How a Small Helical Binder Meets an Integrase Domain from Pasteurella multocida

We begin with a starting design: a minibinder of 63 residues, built mostly from helices, resting against helices of its target. The target is an integrase arm-type DNA-binding domain-containing protein from Pasteurella multocida, perhaps one domain of it. Both the structures and the binding effects discussed here are computed predictions; nothing has been measured.

Target sequence: MPKITRPLTNTEVEKAKPQAKEYTLTDGYGLFLLILPSGIKSWRFNYARPITQKRTKISLGIYPAVSLAQARAKREEYRALLAQGIDPQEHKEQEQKAAITKIENSLLFIAERWKAKKAQEVEALTLKKNWRRMEAYLFPVIGNMPVNEIVPKIAIESLEPLYNQGKGDTLRRVIRLLNEVLNFAVNYGLIPL
Starting design: MLFWAYPLILGQFFLKKGKKEEAREEIEEVAKRIPGLSYEEAERIVRENKSAEEVVEALKKYQ

Predicted structure:
């Protein structure tokens, strides 16, 4: 007959005192509070990794910044991932990797790599003039946008104010430079065809 | 990704603004770069398709 762990109360969490050695208070379903001799109270979630079945523990944060209710909510999130066969630790790592990849796919980031390549191919003054043009008219508008989102309609609509300001020639030049940067990104495998 | 769709959509934009020479220049540039696409057909695609999405769709047959 399995033992059912009594849930913690807020009072038990608040009043838990450090001891000479670390100890734990269990809330159930893998959630427990680790209390260190220093007085630090750390929420932990114990689970079996989906593929290896090896047990591991992941930190959910420090009490009181993370309340009992907040720790329970995070437990339920991780239990839902586990029900799908997803390891919570690996999921968190993949989310962080995806965020870094999104920044590296911005127009500005890719254009800086294009600039480094072009410096080997064209006169320094020409590149400087074109880069200053992009700094003035392109990057403030769509420089932070991932290049896979810069479809032709969006590019023209975003830059249309240049035409309305009487800068139609600038608009032409900026679109040609954008096209060059996107072609570089595809040719060097930075985005798909 | 159709690299030359950006200048062609710019050509459409200029044509809608009555800027015929600027539109012609963009359309000529695109026609030079896409195999099998004449200037006349590129101009027709720009003139006869209302939206950027329709122009891009029309270009797919030249890929």
């Amino acid at each position: 007959m399995p033992k059912i762990t009594r849930p913690l109360t807020n009072t038990e969490v608040e009043k838990a005192k450090p001891q000479a050695k670390e100890y734990t208070l269990t809330d159930g379903y893998g959630l427990f509070l680790l209390i260190l001799p220093s007085g630090i109270k750390s929420w932990r979630f114990n689970y079996a990794r989906p593929i290896t079945q090896k047990r591991t523990k992941i930190s959910l944060g420090i009490y009181p910044a993370v309340s009992l209710a907040q720790a329970r909510a995070k437990r339920e999130e991780y239990r839902a991932l586990l029900a799908q066969g997803i390891d919570p630790q690996e999921h968190k790592e993949q989310e962080q990797k995806a965020a870094i990849t999104k920044i590296e796919n911005s127009l500005l980031f890719i254009a800086e790599r294009w600039k480094a390549k072009k410096a080997q191919e064209v006169e320094a003054l020409t590149l400087k003039k074109n880069w200053r043009r992009m700094e003035a008219y392109l990057f403030p508008v769509i420089g932070n946008m991932p290049v896979n989102e810069i479809v032709p309609k969006i590019a023209i609509e975003s830059l249309e104010p240049l035409y309305n300001q009487g800068k139609g020639d600038t608009l032409r030049r900026v679109i040609r430079l954008l096209n060059e940067v996107l072609n570089f990104a595809v040719n060097y495998g930075l985005i798909p065809l | 990704m159709l690299f030359w769709a950006y200048p062609l959509i710019l050509g459409q934009f200029f044509l809608k603004k009555g800027k015929k020479e600027e539109a012609r220049e963009e359309i000529e540039e695109v026609a030079k770069r896409i195999p099998g696409l004449s200037y006349e057909e590129a101009e027709r695609i720009v003139r006869e398709n209302k939206s950027a999405e329709e122009v891009v769709e029309a270009l797919k047959k030249y890929q």

How does this binder sit? Its first helix does most of the work. Phe3 packs on the target's Asn183 and Val186, and Tyr6 reaches a patch formed by Ile150, Val151, Pro152, Ala155, Leu178 and Leu182. Further along, Ile9, Leu10, Phe13 and Phe14 cover a surface that includes the target's Ile156, Tyr163, Leu171 and Arg172. Charge frames this greasy core: binder Lys17 pairs with target Glu160, binder Glu25 and Glu26 pair with Arg172, Glu26 also pairs with Arg176, and binder Glu53 pairs with Lys153.

What happens if one hydroxyl goes and one charge flips? The first mutant carries Tyr6 to Phe and Lys19 to Glu. Tyr6 packs on the patch just described and also hydrogen-bonds to the backbone of the target's Ile150; Lys19, in a loop, packs on the target's Tyr163. This mutant is predicted to strengthen binding, and it becomes the working design. Phe6 keeps all the packing but loses the hydrogen bond, while Glu19 adds one to Tyr163. That new bond may account for the gain, though the two mutations are not separated.

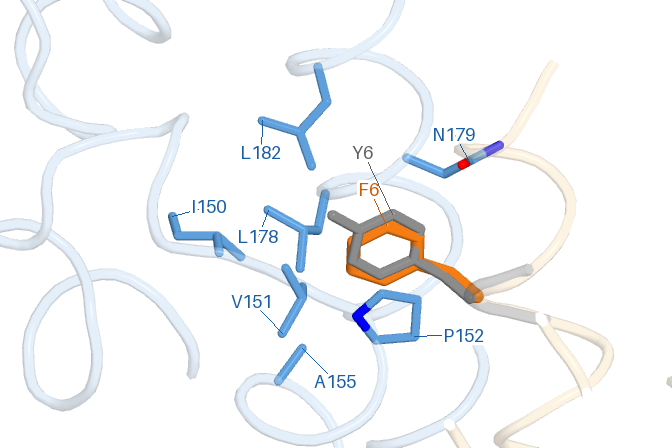
Tyr6 to Phe, with the old side chain in gray, the new one in orange and target residues including Ile150, Pro152, Ala155 and Leu182 in blue. Each close-up shows one of several predicted models, with close polar atoms joined by dashes; a bond that most other predictions lack is treated as absent in the text.

Can the binder give up an aromatic ring near its start and an acid on its second helix? Here the mutations are Phe3 to Leu and Glu25 to Ala. Phe3 packs on the target's Leu182, Asn183 and Val186, and Glu25 holds a salt bridge with Arg172. Predicted binding is essentially unchanged, so the working design stays as it is. Leu3 packs only on Asn183, although its backbone now hydrogen-bonds to Asn179. Ala25 has little more than a glancing contact with Arg172, and Glu53 loses its salt bridge with Lys153. The contacts do not explain why these losses cost so little.

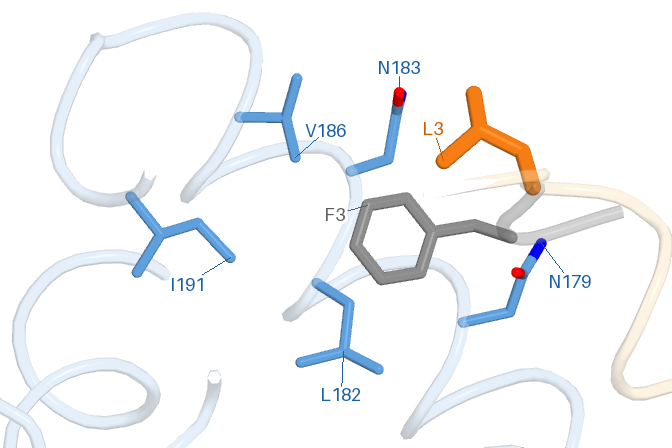
Phe3 to Leu beside the target's Asn179, Leu182, Asn183 and Val186.

What if the charge facing two arginines is reversed? The next mutant combines Glu22 to Met with Glu26 to Lys. Glu22 has no steady partner on the target, but Glu26 forms salt bridges with both Arg172 and Arg176. The mutant is predicted to bind far more weakly and is set aside. The model finds no reliable placement for it, so there are no new contacts to read. A plausible reason is that Lys26 would bring positive charge toward two positive target residues, though Met22 may also contribute.

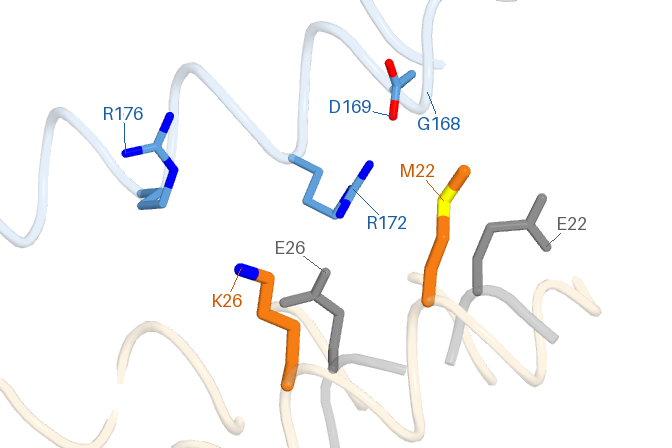
Glu26 to Lys and Glu22 to Met, near the target's Arg172 and Arg176.

Does the middle of the first helix accept a polar side chain? Consider Met1 to Glu with Phe13 to Gln. Met1 only grazes the target's Leu193, whereas Phe13 packs on Ile156, Glu160, Tyr163 and Leu171. Predicted binding is much weaker, and the working design stands. Again the model cannot settle on a pose. Gln13 is polar where Phe13 met a largely greasy surface, which probably hurts, but the change at position 1 came with it.

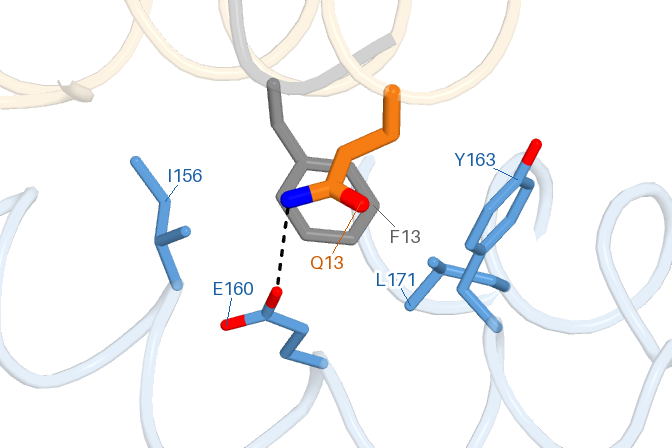
Phe13 to Gln, with the target's Ile156, Glu160, Tyr163 and Leu171.

Suppose positions 6 and 19 return to their original residues while the last helix gains a proline. The mutations are Phe6 to Tyr, Glu19 to Lys and Ala52 to Pro. Phe6 packs on the patch around Pro152 and Ala155, Glu19 hydrogen-bonds to Tyr163, and Ala52 packs on Lys153. The mutant is expected to have about the same affinity, so it is not carried forward. Tyr6 regains its hydrogen bond to the backbone of Ile150, Lys19 keeps only packing on Tyr163, and Pro52 touches Pro152 as well as Lys153. These gains and losses may offset one another.

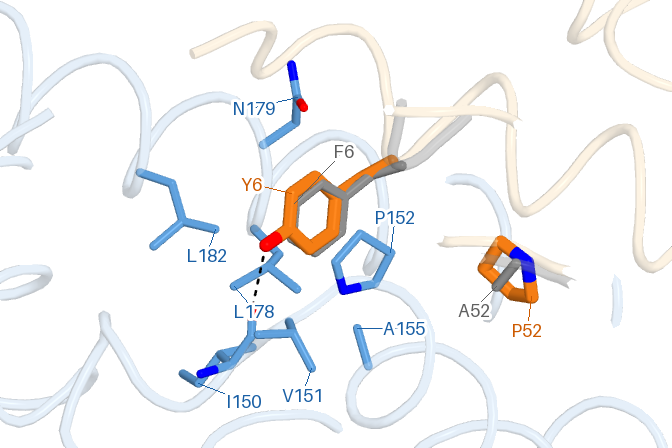
Phe6 to Tyr and Ala52 to Pro, near the target's Ile150, Pro152, Ala155 and Leu182.

If a polar residue is one test of position 13, what about a small greasy one? This mutant has Phe13 to Val and Glu53 to Ala. Phe13 makes the same four contacts as before, and Glu53 pairs with the target's Lys153. The mutant is predicted to weaken binding severely, and the working design is kept. No dependable pose emerges. Val13 is hydrophobic but much smaller than Phe, so it likely fills less of the space beside Ile156 and Leu171; the lost charge at position 53 could matter too.

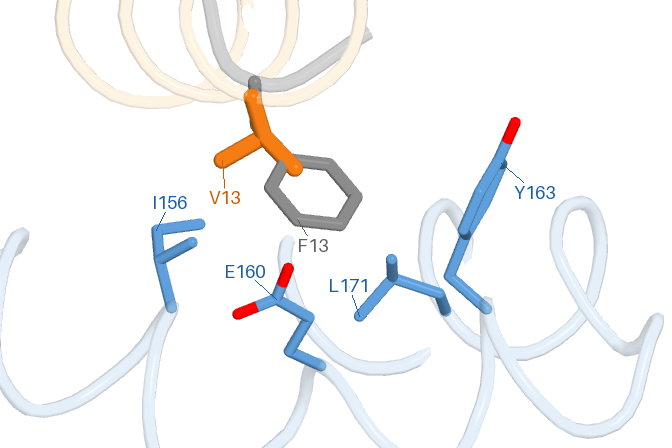
Phe13 to Val, with the target's Ile156, Glu160, Tyr163 and Leu171.

Can more aromatic surface help along the first helix? Now take Met1 to Asn, Pro7 to Phe and Ile9 to Tyr together. Met1 and Pro7 have only slight contact, with Leu193 and Ile175 respectively, while Ile9 packs on Pro152 and Ile156. This mutant is predicted to bind more tightly and becomes the working design. Phe7 packs on the target's Arg176, Tyr9 packs on Pro152 and Lys153, and Asn1 has no steady contact. Phe6 trades Ile150 for Ile175, and Ala52 no longer packs on Lys153. The larger rings at 7 and 9 probably help by covering more of the target, but their shares cannot be divided.

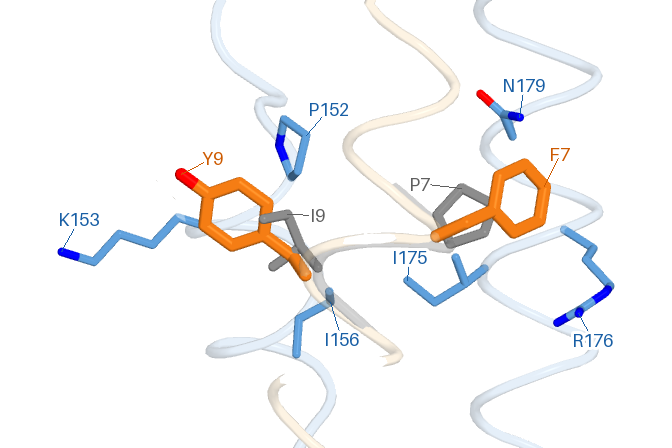
Ile9 to Tyr and Pro7 to Phe, near the target's Pro152, Lys153, Ile156 and Arg176.

Must position 7 be greasy, and must the acid at 19 be long? The mutations are Phe7 to Gln and Glu19 to Asp. Phe7 packs on Arg176; Glu19 packs on and hydrogen-bonds to Tyr163. Predicted binding is weaker, and the mutant is dropped. Asp19 keeps both kinds of contact, but Gln7 merely brushes Arg176 and Asn179. The contacts therefore point toward the lost aromatic packing at position 7, without proving it.

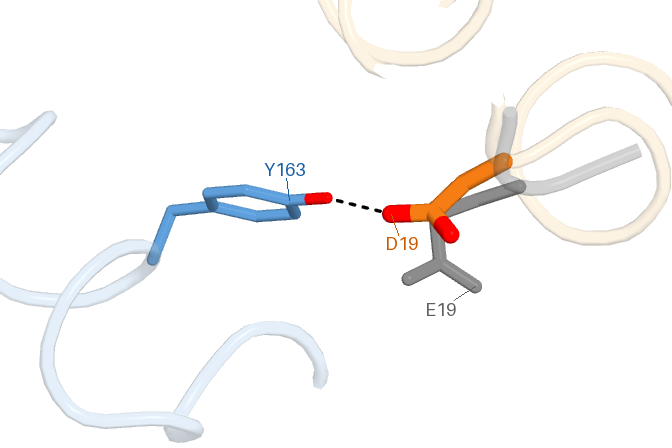
Glu19 to Asp beside the target's Tyr163.

Would other rings serve at these positions? Here Phe7 becomes His, Phe13 becomes Trp and Glu26 becomes Tyr. Phe7 packs on Arg176, Phe13 sits among Ile156, Glu160, Tyr163 and Leu171, and Glu26 pairs with Arg172 and Arg176. Affinity is expected to fall drastically, and the working design remains. The model gives no trustworthy placement. Trp13 may be too bulky, and Tyr26 lacks the negative charge that faces the two arginines, but three mutations together leave the blame unassigned.

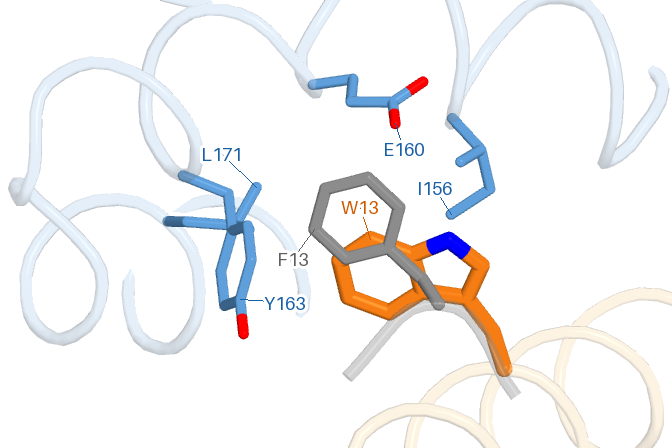
Phe13 to Trp, with the target's Ile156, Glu160, Tyr163 and Leu171.

Can residues with no steady contact still matter? Try Leu2 to Pro with Arg33 to Asn, neither of which replaces a side chain that holds the target. The mutant is predicted to strengthen binding and is carried forward as the working design. Pro2 only skims Asn183 and Leu193, and Asn33 touches nothing steadily. The visible change lies elsewhere: Phe7 now also packs on Ile175 and Asn179, while Phe6 gives up Ile175 and regains Ile150. Why these mutations would produce that is not clear from the contacts.

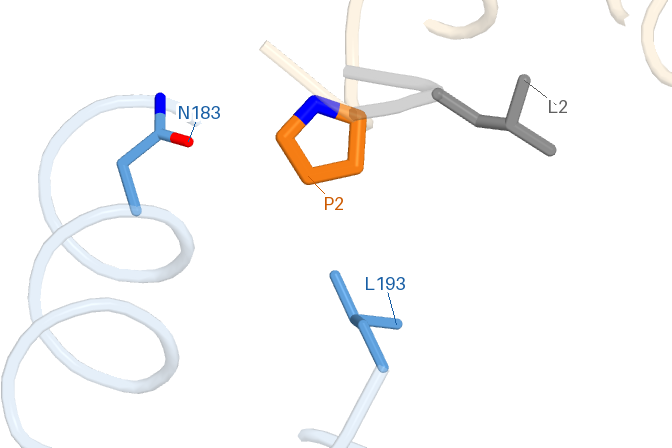
Leu2 to Pro, near the target's Asn183 and Leu193.

What does proline at 52 do in this new setting? It comes with Ala31 to Val. Ala31 has no steady contact, and Ala52 packs on the target's Lys153. This mutant is predicted to bind more weakly, so the working design holds. Pro52 still packs on Lys153, and Val31 contacts nothing. Losses appear at a distance: Phe7 leaves Ile175, Tyr9 loses a hydrogen bond to Glu157, and Glu29 loses a salt bridge with Arg176. Those losses fit the weaker prediction, but which mutation causes them is unknown.

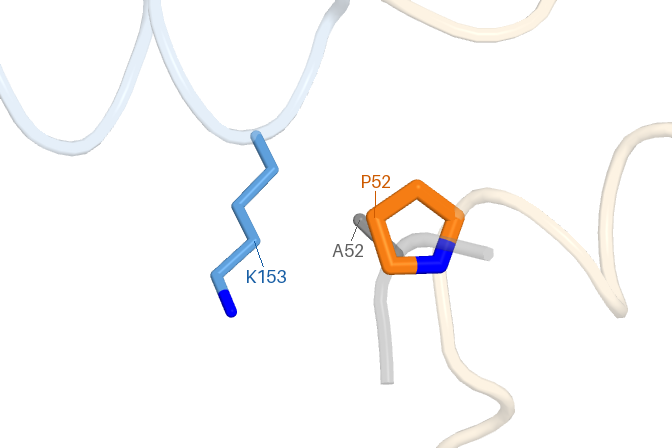
Ala52 to Pro beside the target's Lys153.

Is any greasy side chain good enough at position 6? Test Phe6 to Leu, together with Glu25 to Ser. Phe6 packs on Ile150, Val151, Pro152, Ala155, Leu178 and Leu182, and Glu25 pairs with Arg172. Predicted binding is far weaker, and the mutant is rejected. Leu6 packs only on Ala155 and Ile156, Ser25 has no steady contact, and the whole binder shifts. Phe3 leaves Asn183 and Val186 for Pro152, Tyr9 swaps Pro152 for Tyr163, and Phe13 picks up Gly166. The lost packing and the lost charge pair could each contribute.

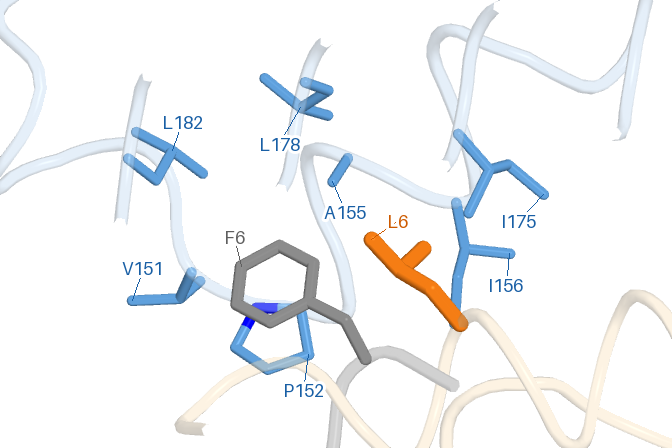
Phe6 to Leu, near the target's Pro152, Ala155, Ile156 and Leu182.

What if two charged residues become neutral but stay polar? The mutations are Lys17 to Asn and Glu25 to Gln. Lys17 pairs with the target's Glu160 and packs on Tyr163; Glu25 pairs with and packs on Arg172. The mutant is expected to reduce affinity, and the working design does not change. Asn17 keeps the packing on Tyr163 but not the salt bridge. Gln25 still packs on Arg172 and hydrogen-bonds to it, and Tyr9 loses its hydrogen bond to Glu157. Losing two charge pairs is the likely cost.

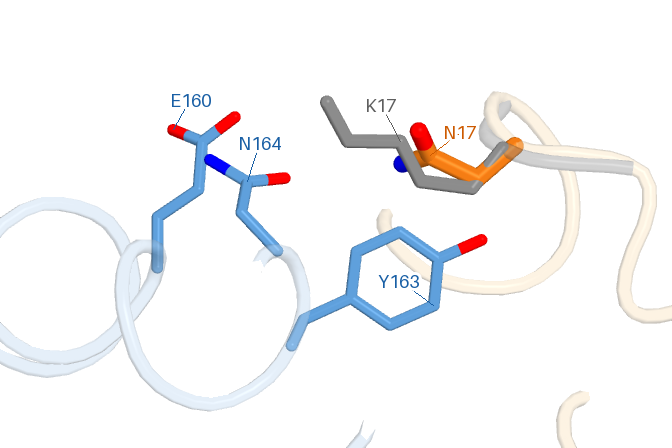
Lys17 to Asn, near the target's Glu160 and Tyr163.

And if position 25 carries the opposite charge? Pro2 to Ala, Glu25 to Arg and Glu53 to Gly arrive together. Pro2 skims Asn183 and Leu193, Glu25 pairs with Arg172, and Glu53 has only light contact with Lys153. The mutant is predicted to weaken binding greatly and goes no further. Arg25 lies close to Arg172, positive beside positive, which is a probable penalty. Ala2 touches only Leu193, and then lightly, while Gly53 touches nothing steadily. Tyr9 also loses its bond to Glu157, Phe14 its packing on Arg172, and Val56 its packing on Pro152.

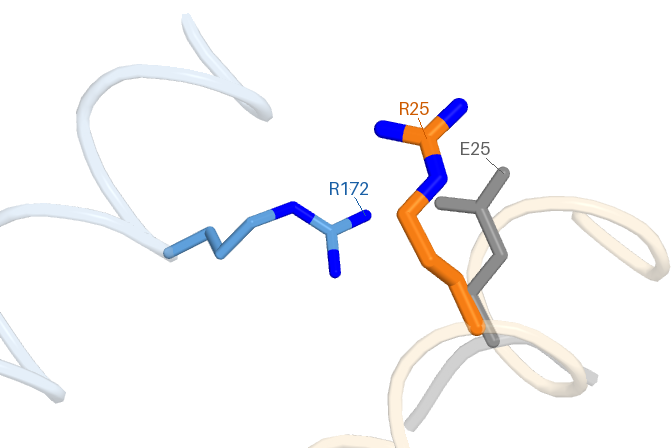
Glu25 to Arg beside the target's Arg172.

Can a branched side chain replace the ring at position 6? The mutations are Phe6 to Ile and Ile34 to Leu. Phe6 packs on the six-residue patch from Ile150 to Leu182, while Ile34, in a loop, has no steady contact. Predicted binding is stronger, and this mutant becomes the working design. Ile6 packs on Pro152, Ala155 and Ile175, a smaller set than before; Leu34 still contacts nothing steadily, and Leu10 no longer packs on Arg172. The contacts do not explain the gain.

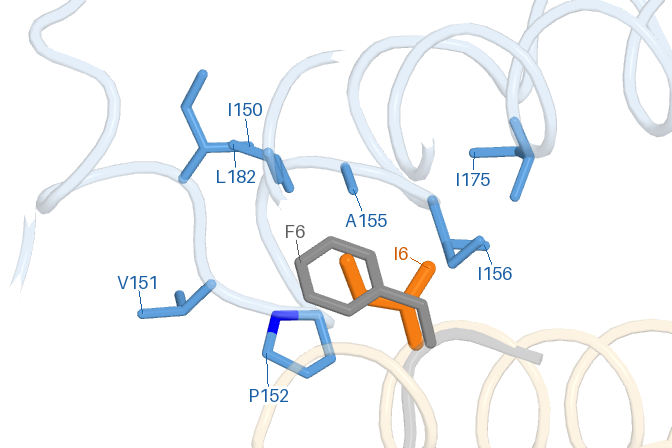
Phe6 to Ile, near the target's Pro152, Ala155, Ile175 and Leu182.

This last mutant is the best design overall, and its binding is predicted to be far stronger than that of the starting design.

Final design: NPFWAIFLYLGQFFLKKGEKEEAREEIEEVAKNLPGLSYEEAERIVRENKSAEEVVEALKKYQ

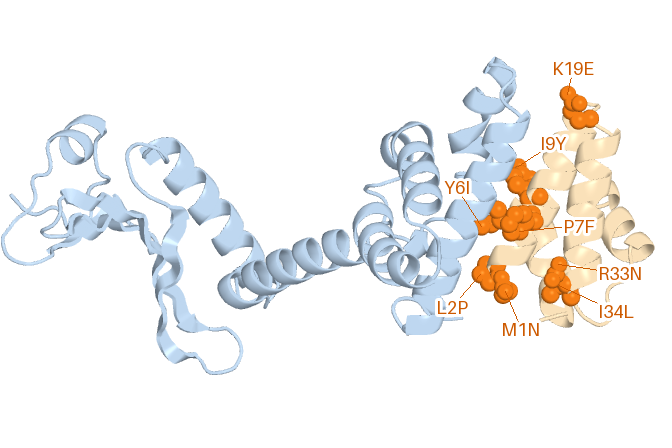
The whole final complex, with the target in pale blue, the binder in pale orange and the side chains that differ from the start as orange spheres.

What, then, does this target want from a binder? The predictions favor a first helix with a greasy face. Position 13 looks the least forgiving: Gln, Val and Trp all coincide with large predicted losses, though always alongside other mutations, so Phe is the safe choice. Position 7 favors Phe over Gln or His, again with that caution, and Tyr at 9 belongs to a mutant that improves. Position 6 calls for a hydrophobic side chain, but not just any: Phe and Ile appear in improved mutants, while Leu appears in a poor one that also loses Glu25.

Around that face, charge should complement the target. Acids at 25 and 26 suit Arg172 and Arg176, and positive residues there are best avoided. Glu25 is not strictly essential, since Ala there, paired with Leu3, leaves the prediction level. Lys17 suits Glu160. At 19, Glu can hydrogen-bond to Tyr163, but its own value is unsettled. Proline at 52 shows no clear benefit. Finally, positions 2, 33 and 34 are a reminder that mutations with little or no direct contact can accompany predicted gains that the contacts alone do not explain.